The target was a questin oxidase family protein from unclassified Roseateles, possibly a single domain of it.

Target sequence: MQHAARLPGFDGYVERPRLTLDALAEASLAVYLTRHQFAALHLVTGTHALRVLLEAAASRGLEVDEGQVLRTAWRAWLGTYLSELRPAPAWALVQAGQAAEDDWTRALPSLHASMNDHRIKVADAAREEWRHRGWPGYALCLRAEGAAK

Starting minibinder sequence: NDDEVVDKGVSVLLKILKNVPDSPSKRRLESILNEYSDTGDAEDLLDKMFEALKEDSDILQYFVDILKNEDDDEVAKSIFKFIRLILASEFS

Structure prediction before any mutation:
């Protein structure tokens, strides 16, 4: 795709003063929820990993220019998004429905029994991100593509 | 796949480290990466990388600095994916 003006990150998230970790997390979730694509799960887990890294650096008193780190992460995010055939982000699903801790309590035993490492990783990242921002769409990450529930 | 992400991440990080001043932390990180190059054991690499990030703030700072300063989109993409794997190895 060479129509950069139509990309959600290019239009709404490339403006440097507005780029935040939460904005990147929202975009990542919205893209993942469109198709639950295997490669797109990296957007959710990668954004969570970046949050963990930045929090660890801050807790150790390291000098961190979060804005510059986020610009670098955004370029990597966009590269991944473009390589995944640019699914239309499901922005409405980010805050759709309801989510509670119980959603993970019910789903995790079956996910662990599946031995699907990538689904387990996205479920764990979604749980922690939901605890951080409360977006109900994170519970939708518990559902496999093409599988009910 | 994850194996390709690990291979590329190790290669990129070793290149970046060539320009970092010598230190015990740099040597620790290079040792972990070179051991992977010899063994091919990605799980062992990811575990050792996670422990290093957790224990050594200079190693953590290297990753923060790379994400802050890297202008090459392919390098940034590779490092971002690699960091994701390292951190996920402990939280699963």
């Amino acid at each position: 795709m060479q129509h950069a003006a139509r990309l959600p990150g290019f239009d709404g998230y490339v403006e440097r003063p507005r780029l935040t970790l939460d904005a990147l997390a929202e975009a990542s979730l919205a893209v993942y929820l469109t198709r639950h694509q295997f490669a797109a799960l990296h957007l959710v887990t990668g954004t969570h990993a970046l949050r963990v890294l930045l929090e660890a650096a801050a807790s150790r008193g390291l000098e961190v220019d979060e804005g510059q780190v986020l610009r670098t992460a955004w370029r990597a995010w966009l590269g991944t998004y473009l390589s995944e055939l640019r699914p239309a982000p499901a922005w409405a699903l980010v805050q759709a429905g309801q989510a509670a801790e119980d959603d993970w309590t019910r789903a995790l035993p079956s996910l662990h029994a599946s031995m699907n490492d990538h689904r387990i990783k996205v479920a764990d990242a979604a749980r922690e991100e939901w605890r951080h921002r409360g977006w109900p769409g994170y519970a939708l990450c518990l559902r496999a593509e093409g599988a009910a529930k | 796949n994850d194996d390709e992400v690990v291979d590329k991440g190790v290669s990129v990080l070793l290149k970046i480290l060539k320009n970092v001043p010598d230190s015990p932390s740099k040597r620790r990180l290079e040792s972990i990466l070179n051991e992977y190059s010899d063994t091919g054991d990605a799980e062992d690499l990811l575990d050792k990388m996670f422990e290093a990030l957790k224990e050594d703030s200079d190693i953590l700072q290297y990753f923060v600095d790379i994400l802050k300063n890297e202008d090459d989109d392919e390098v940034a993409k590779s490092i971002f994916k690699f960091i994701r794997l390292i951190l996920a190895s402990e939280f699963s």

All structures and outcomes here come from a model that predicted and rated each interface; none was measured.

Round 1 combined the binder substitutions Leu53Ala, Lys68Leu and Phe80Pro. The Leu53 backbone had hydrogen-bonded to target Arg60, Lys68 had rested against target Asp65, Gln68 and Val69, and Phe80 had covered target Gly46 and Ala76. The variant scored below the starting design and was dropped. It could not be placed reliably on the target. Proline may have disrupted binder helix 5, although no substitution was isolated.

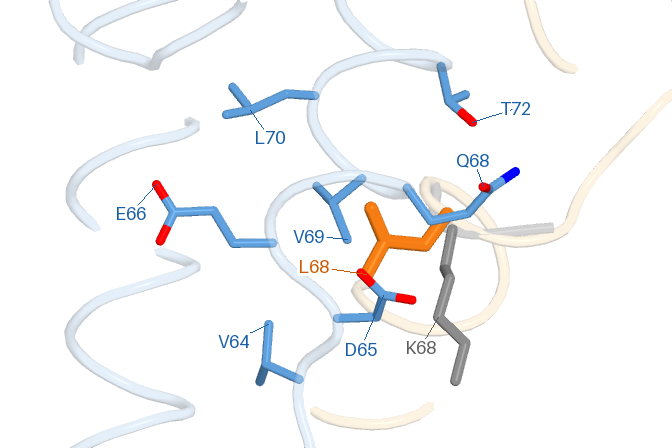
Lys68Leu overlaid on the earlier pose, with the old side chain gray, the new one orange and target residues, including Asp65, Gln68 and Val69, blue. Only one of the repeated predictions is pictured each time, with dashes for its possible hydrogen bonds; the text counts only contacts that most of the models share.

Round 2 made Lys68Gln alone, replacing the helix 4 lysine beside target Asp65, Gln68 and Val69. This design scored far above the start and became the running best. The glutamine hydrogen-bonded to the backbone of target Asp65, and binder Phe91 gained contact with target His48. The benefit may have come less from the new bond than from removing a long, positively charged side chain.

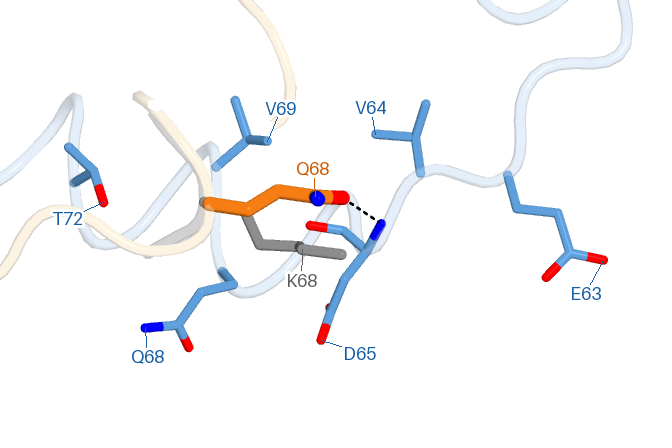
Lys68Gln with target Asp65, Gln68 and Val69.

Round 3 introduced Lys54His, Gln61Asp and Arg84Lys. The Lys54 backbone had bonded to target Arg60, Gln61 had touched target Leu62, and Arg84 had hydrogen-bonded to target His42 while lying against Thr45 and Gly46. The combination greatly underperformed the running best in silico. The binder adopted a different pose, with His54 on target Trp77, Asp61 salt-bridged to target Lys121, and Lys84 grazing target Glu63 and Val69. Together, the changes probably disfavored the original arrangement.

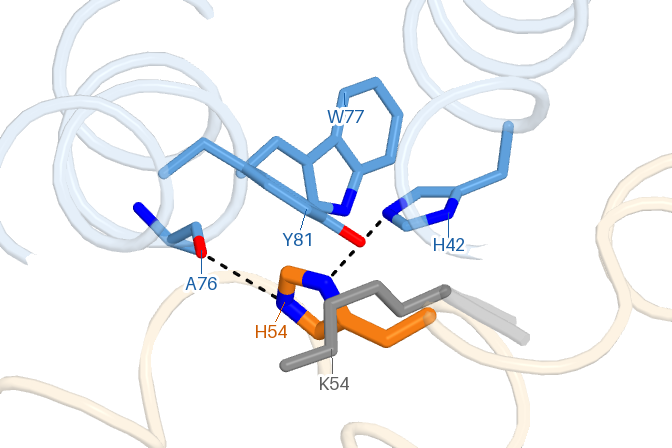
Lys54His with target His42, Trp77 and Tyr81, the old binder overlaid on the new pose.

In round 4, Val64Ile enlarged a helix 4 residue that contacted the target's own Val64. It scored about level with the running best and was not retained. Isoleucine additionally reached target Leu53 and Ala57, suggesting that this hydrophobic patch had room for another carbon but little need of it.

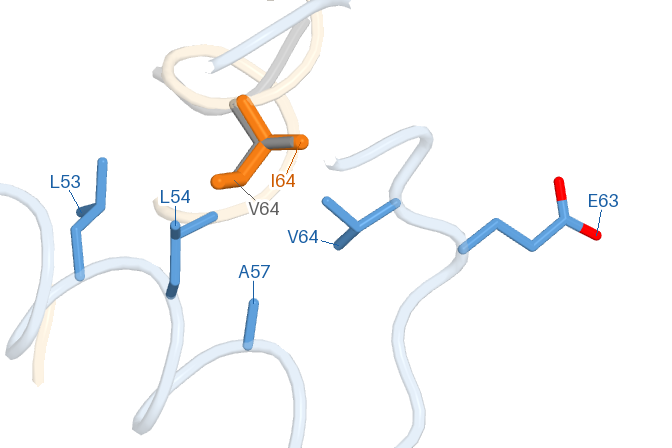
Val64Ile with target Leu53, Ala57 and Val64.

Round 5 tested Gln61Ile, where glutamine had leaned on target Leu62. The variant scored far below the running best. Isoleucine kept that contact, while binder Phe80 gained target Ala73 and binder Leu87 lost target Leu53. These small shifts did not readily explain the decline, though the position may have needed a polar amide.

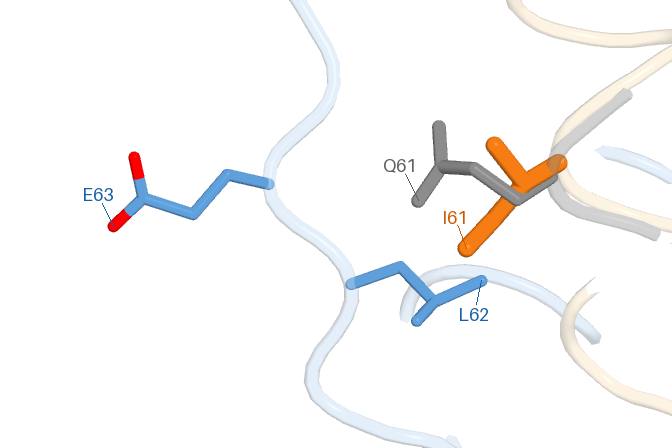
Gln61Ile with target Leu62 and Glu63.

Round 6 used Glu90Arg to reverse the charge of a helix 5 residue with no persistent target contact. The outcome was essentially unchanged, and the running best stood. Arginine found no stable partner either, so the position probably lay outside the interface.

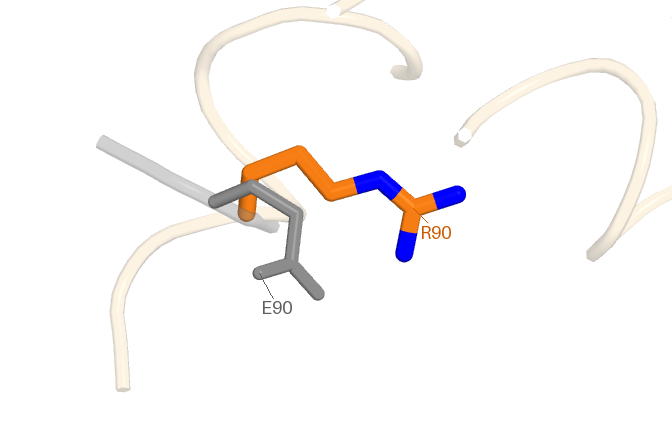
Glu90Arg, with no target residue near enough to draw.

Round 7 brought together Val64Glu, Gln68Met and Lys77Leu. The original residues had met target Val64, the Asp65 backbone and Ala76, respectively. In silico, the variant underperformed the running best by a wide margin, and no dependable binding mode emerged. Placing glutamate against a hydrophobic patch was one plausible cost, but it could not be separated from the other two changes.

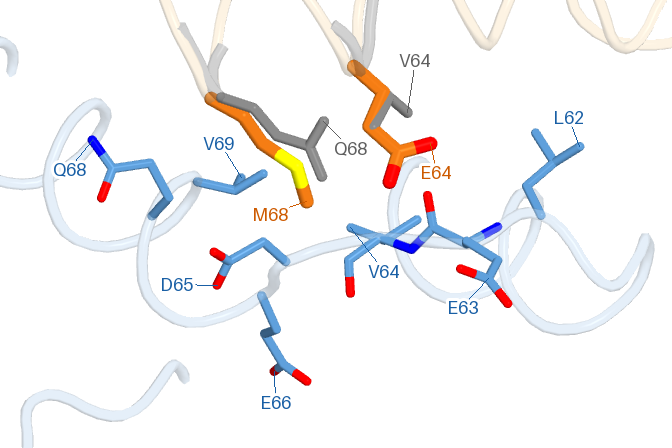
Gln68Met and Val64Glu overlaid on the earlier pose, with target Val64, Asp65 and Val69.

In round 8, Ser57Ala removed the hydroxyl from a residue that hydrogen-bonded to target Arg60. The design scored on a par with the running best and was set aside. Alanine only brushed target Arg60 and Leu62, implying that the serine's bond was dispensable.

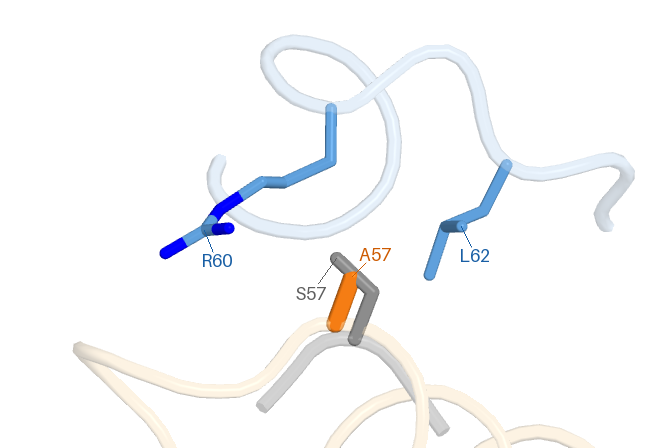
Ser57Ala with target Arg60 and Leu62.

Round 9 applied Ile83Ser to a helix 5 residue seated against target Leu53. The result fell far below the running best. Serine scarcely reached target Ala49, binder Phe91 moved from target His48 to Ala56, and binder Phe80 picked up target Ala73. A small polar residue may have deprived helix 5 of hydrophobic support, either at the interface or within the binder.

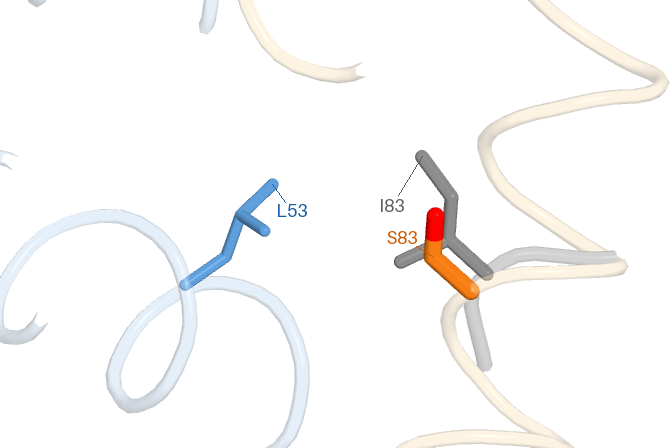
Ile83Ser with target Leu53.

Round 10 combined Asp2Tyr, Lys77Glu and Arg84Met. Asp2 had formed a hydrogen bond to target His118 and a salt bridge with target Lys121, Lys77 had touched target Ala76, and Arg84 had engaged target His42, Thr45 and Gly46. This set also scored far below the running best. Tyr2 made only glancing contacts, Glu77 stayed on target Ala76, and Met84 kept only target Gly46. Binder Phe80 traded target Gly46 for Ala73, while binder Ile83 and Leu87 lost target Leu53 and Val52, respectively. Lost polar bonds and looser helix 5 packing may both have contributed.

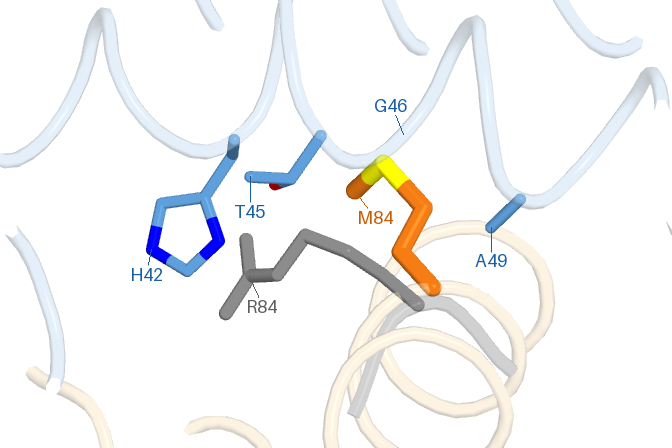
Arg84Met with target His42, Thr45, Gly46 and Ala49.

Round 11 examined Leu60Phe, at a helix 4 leucine nestled among target Leu53, Ala56, Ala57 and Leu62. The running best far outperformed this variant in silico. Its placement on the target became uncertain, perhaps because the rigid ring was too large for a hollow that accommodated leucine.

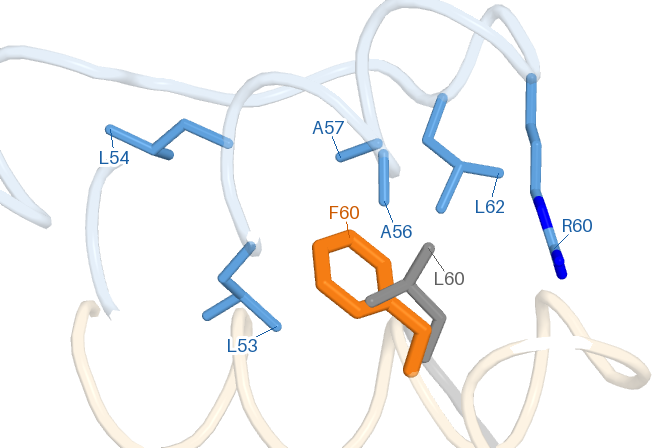
Leu60Phe overlaid on the earlier pose, with target Leu53, Ala56, Ala57 and Leu62.

In round 12, Gln68Arg replaced the glutamine bonded to the backbone of target Asp65. The variant scored far below the running best and had no well-defined pose. Since lysine had also fared much worse than glutamine, long cationic side chains appeared unsuitable here, despite the nearby acidic target residue.

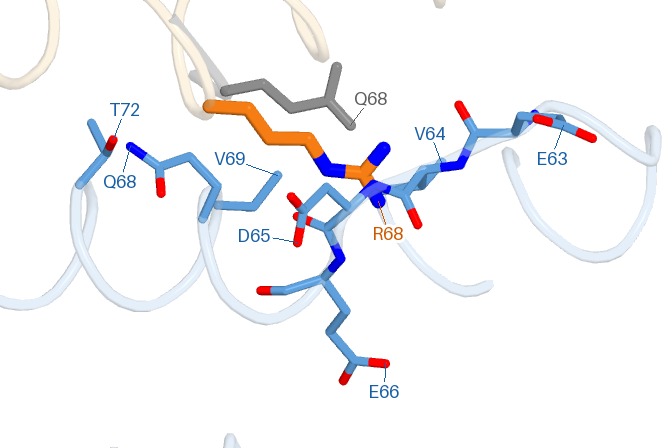
Gln68Arg overlaid on the earlier pose, with target Asp65, Gln68 and Val69.

Round 13 tried Gln68Ala, again replacing the hydrogen-bonding partner of target Asp65. The two designs scored about the same, and glutamine was kept. Alanine made only faint contact with target Asp65, Gln68, Val69 and Thr72, while binder Val64 gained target Leu53. This supported the inference that losing lysine had mattered more than gaining a hydrogen bond.

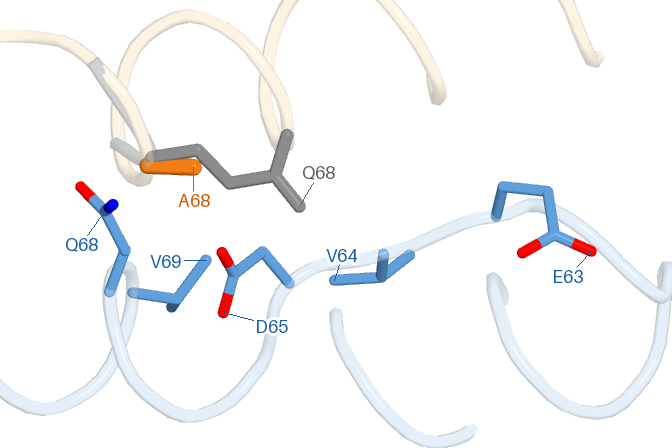
Gln68Ala with target Asp65, Gln68 and Val69.

Round 14 made Ser92Asn at the binder's C-terminus, which had no consistent target partner. It scored neither clearly above nor below the running best and was not carried forward. Asparagine merely skimmed target Ile120 and Lys121, probably too lightly to matter.

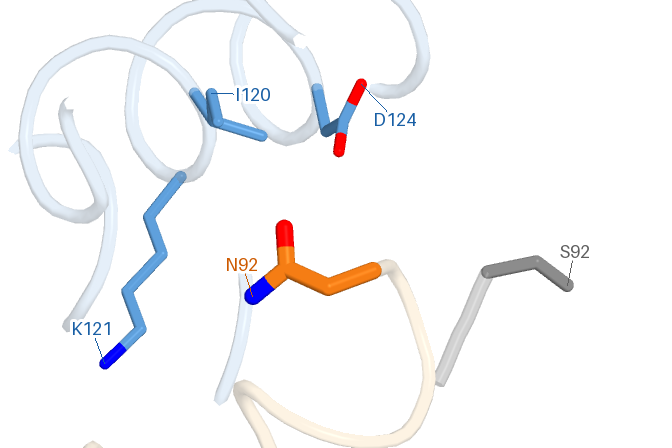
Ser92Asn with target Ile120, Lys121 and Asp124, the old binder overlaid on the new pose.

In round 15, Phe80Gln replaced the aromatic ring lying on target Gly46, Leu50 and Ala76. The design heavily underperformed the running best in silico, and its docking could not be resolved with confidence. Glycine and alanine leave space on a helix surface that a large nonpolar ring can fill, and glutamine was probably a poor substitute.

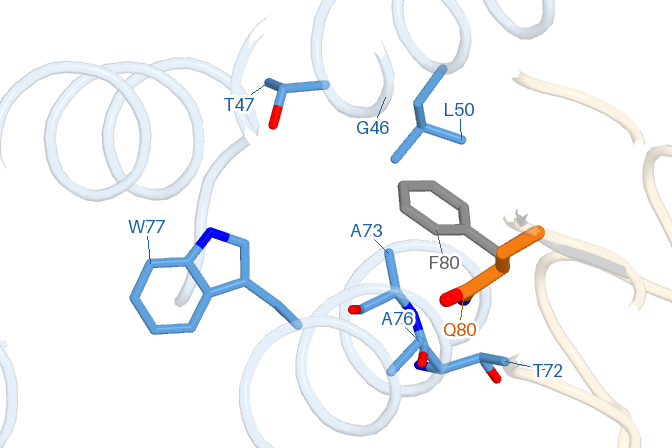
Phe80Gln overlaid on the earlier pose, with target Gly46, Leu50 and Ala76.

Round 16 introduced Ser57Asp, Arg84Asp and Leu87Glu. Ser57 had hydrogen-bonded to target Arg60, Arg84 had engaged target His42, Thr45 and Gly46, and Leu87 had contacted target Ala49, Val52 and Leu53. The variant scored above the running best and replaced it. Asp57 formed a salt bridge with target Arg60 and touched target Leu62, Asp84 hydrogen-bonded to both target His42 and Thr45, and Glu87 still lay against target Ala49 and Val52. The backbones of binder Asp56 and Asp71 gained bonds to target Arg60 and Arg75, respectively. Binder Ile83 lost target Leu53, so that contact was apparently not essential. Carboxylates may have better complemented the target's basic and hydrogen-donating groups, but no single substitution could be credited.

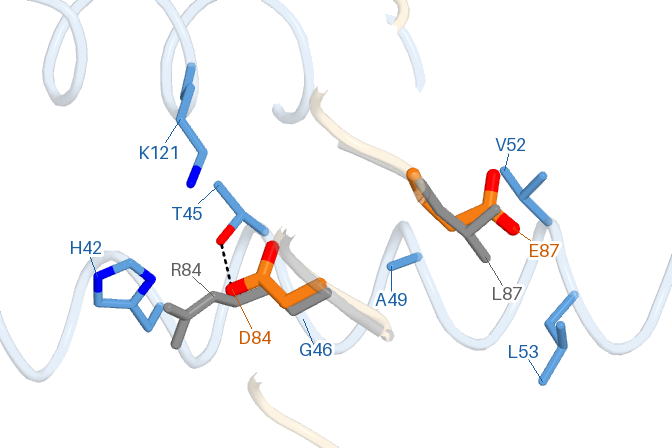
Arg84Asp and Leu87Glu with target His42, Thr45, Ala49 and Val52.

The best design overall carried Ser57Asp, Lys68Gln, Arg84Asp and Leu87Glu. It scored far above the start, and its interface was predicted with confidence.

Final sequence: NDDEVVDKGVSVLLKILKNVPDSPSKRRLESILNEYSDTGDAEDLLDKMFEALKEDDDILQYFVDILQNEDDDEVAKSIFKFIDLIEASEFS

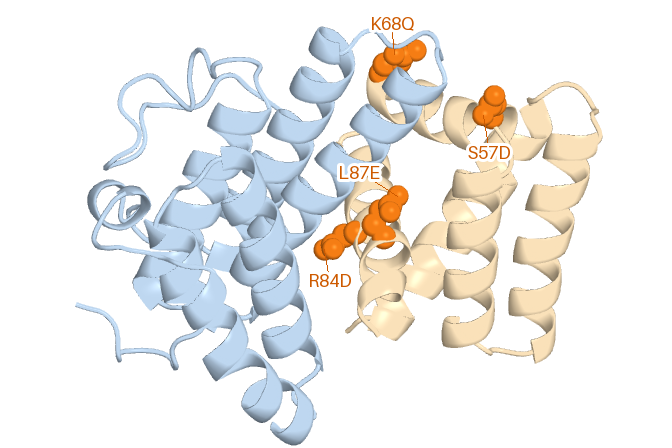
The final complex, with the target pale blue, the binder pale orange and side chains that differ from the start as orange spheres.

Overall, the predictions favored a hydrophobic center on binder helices 4 and 5: leucine at position 60 among target Leu53, Ala56, Ala57 and Leu62, valine or isoleucine at 64, phenylalanine at 80 over target Gly46, Leu50 and Ala76, and isoleucine at 83. Around it, they favored glutamine at binder position 61 and glutamine or alanine at 68. Acidic residues at 57, 84 and 87 were favored as a set, facing target Arg60, His42 and Thr45, and Ala49 and Val52, respectively. The modelled interface also included backbone bonds to target Arg60 and Arg75, and untested salt bridges from binder Asp73 to target Arg75 and binder Lys81 to target Glu84. Binder positions 90 and 92 appeared tolerant. The predictions disfavored lysine or arginine at 68, a bulky ring at 60, isoleucine at 61, and polar replacements at 80 or 83.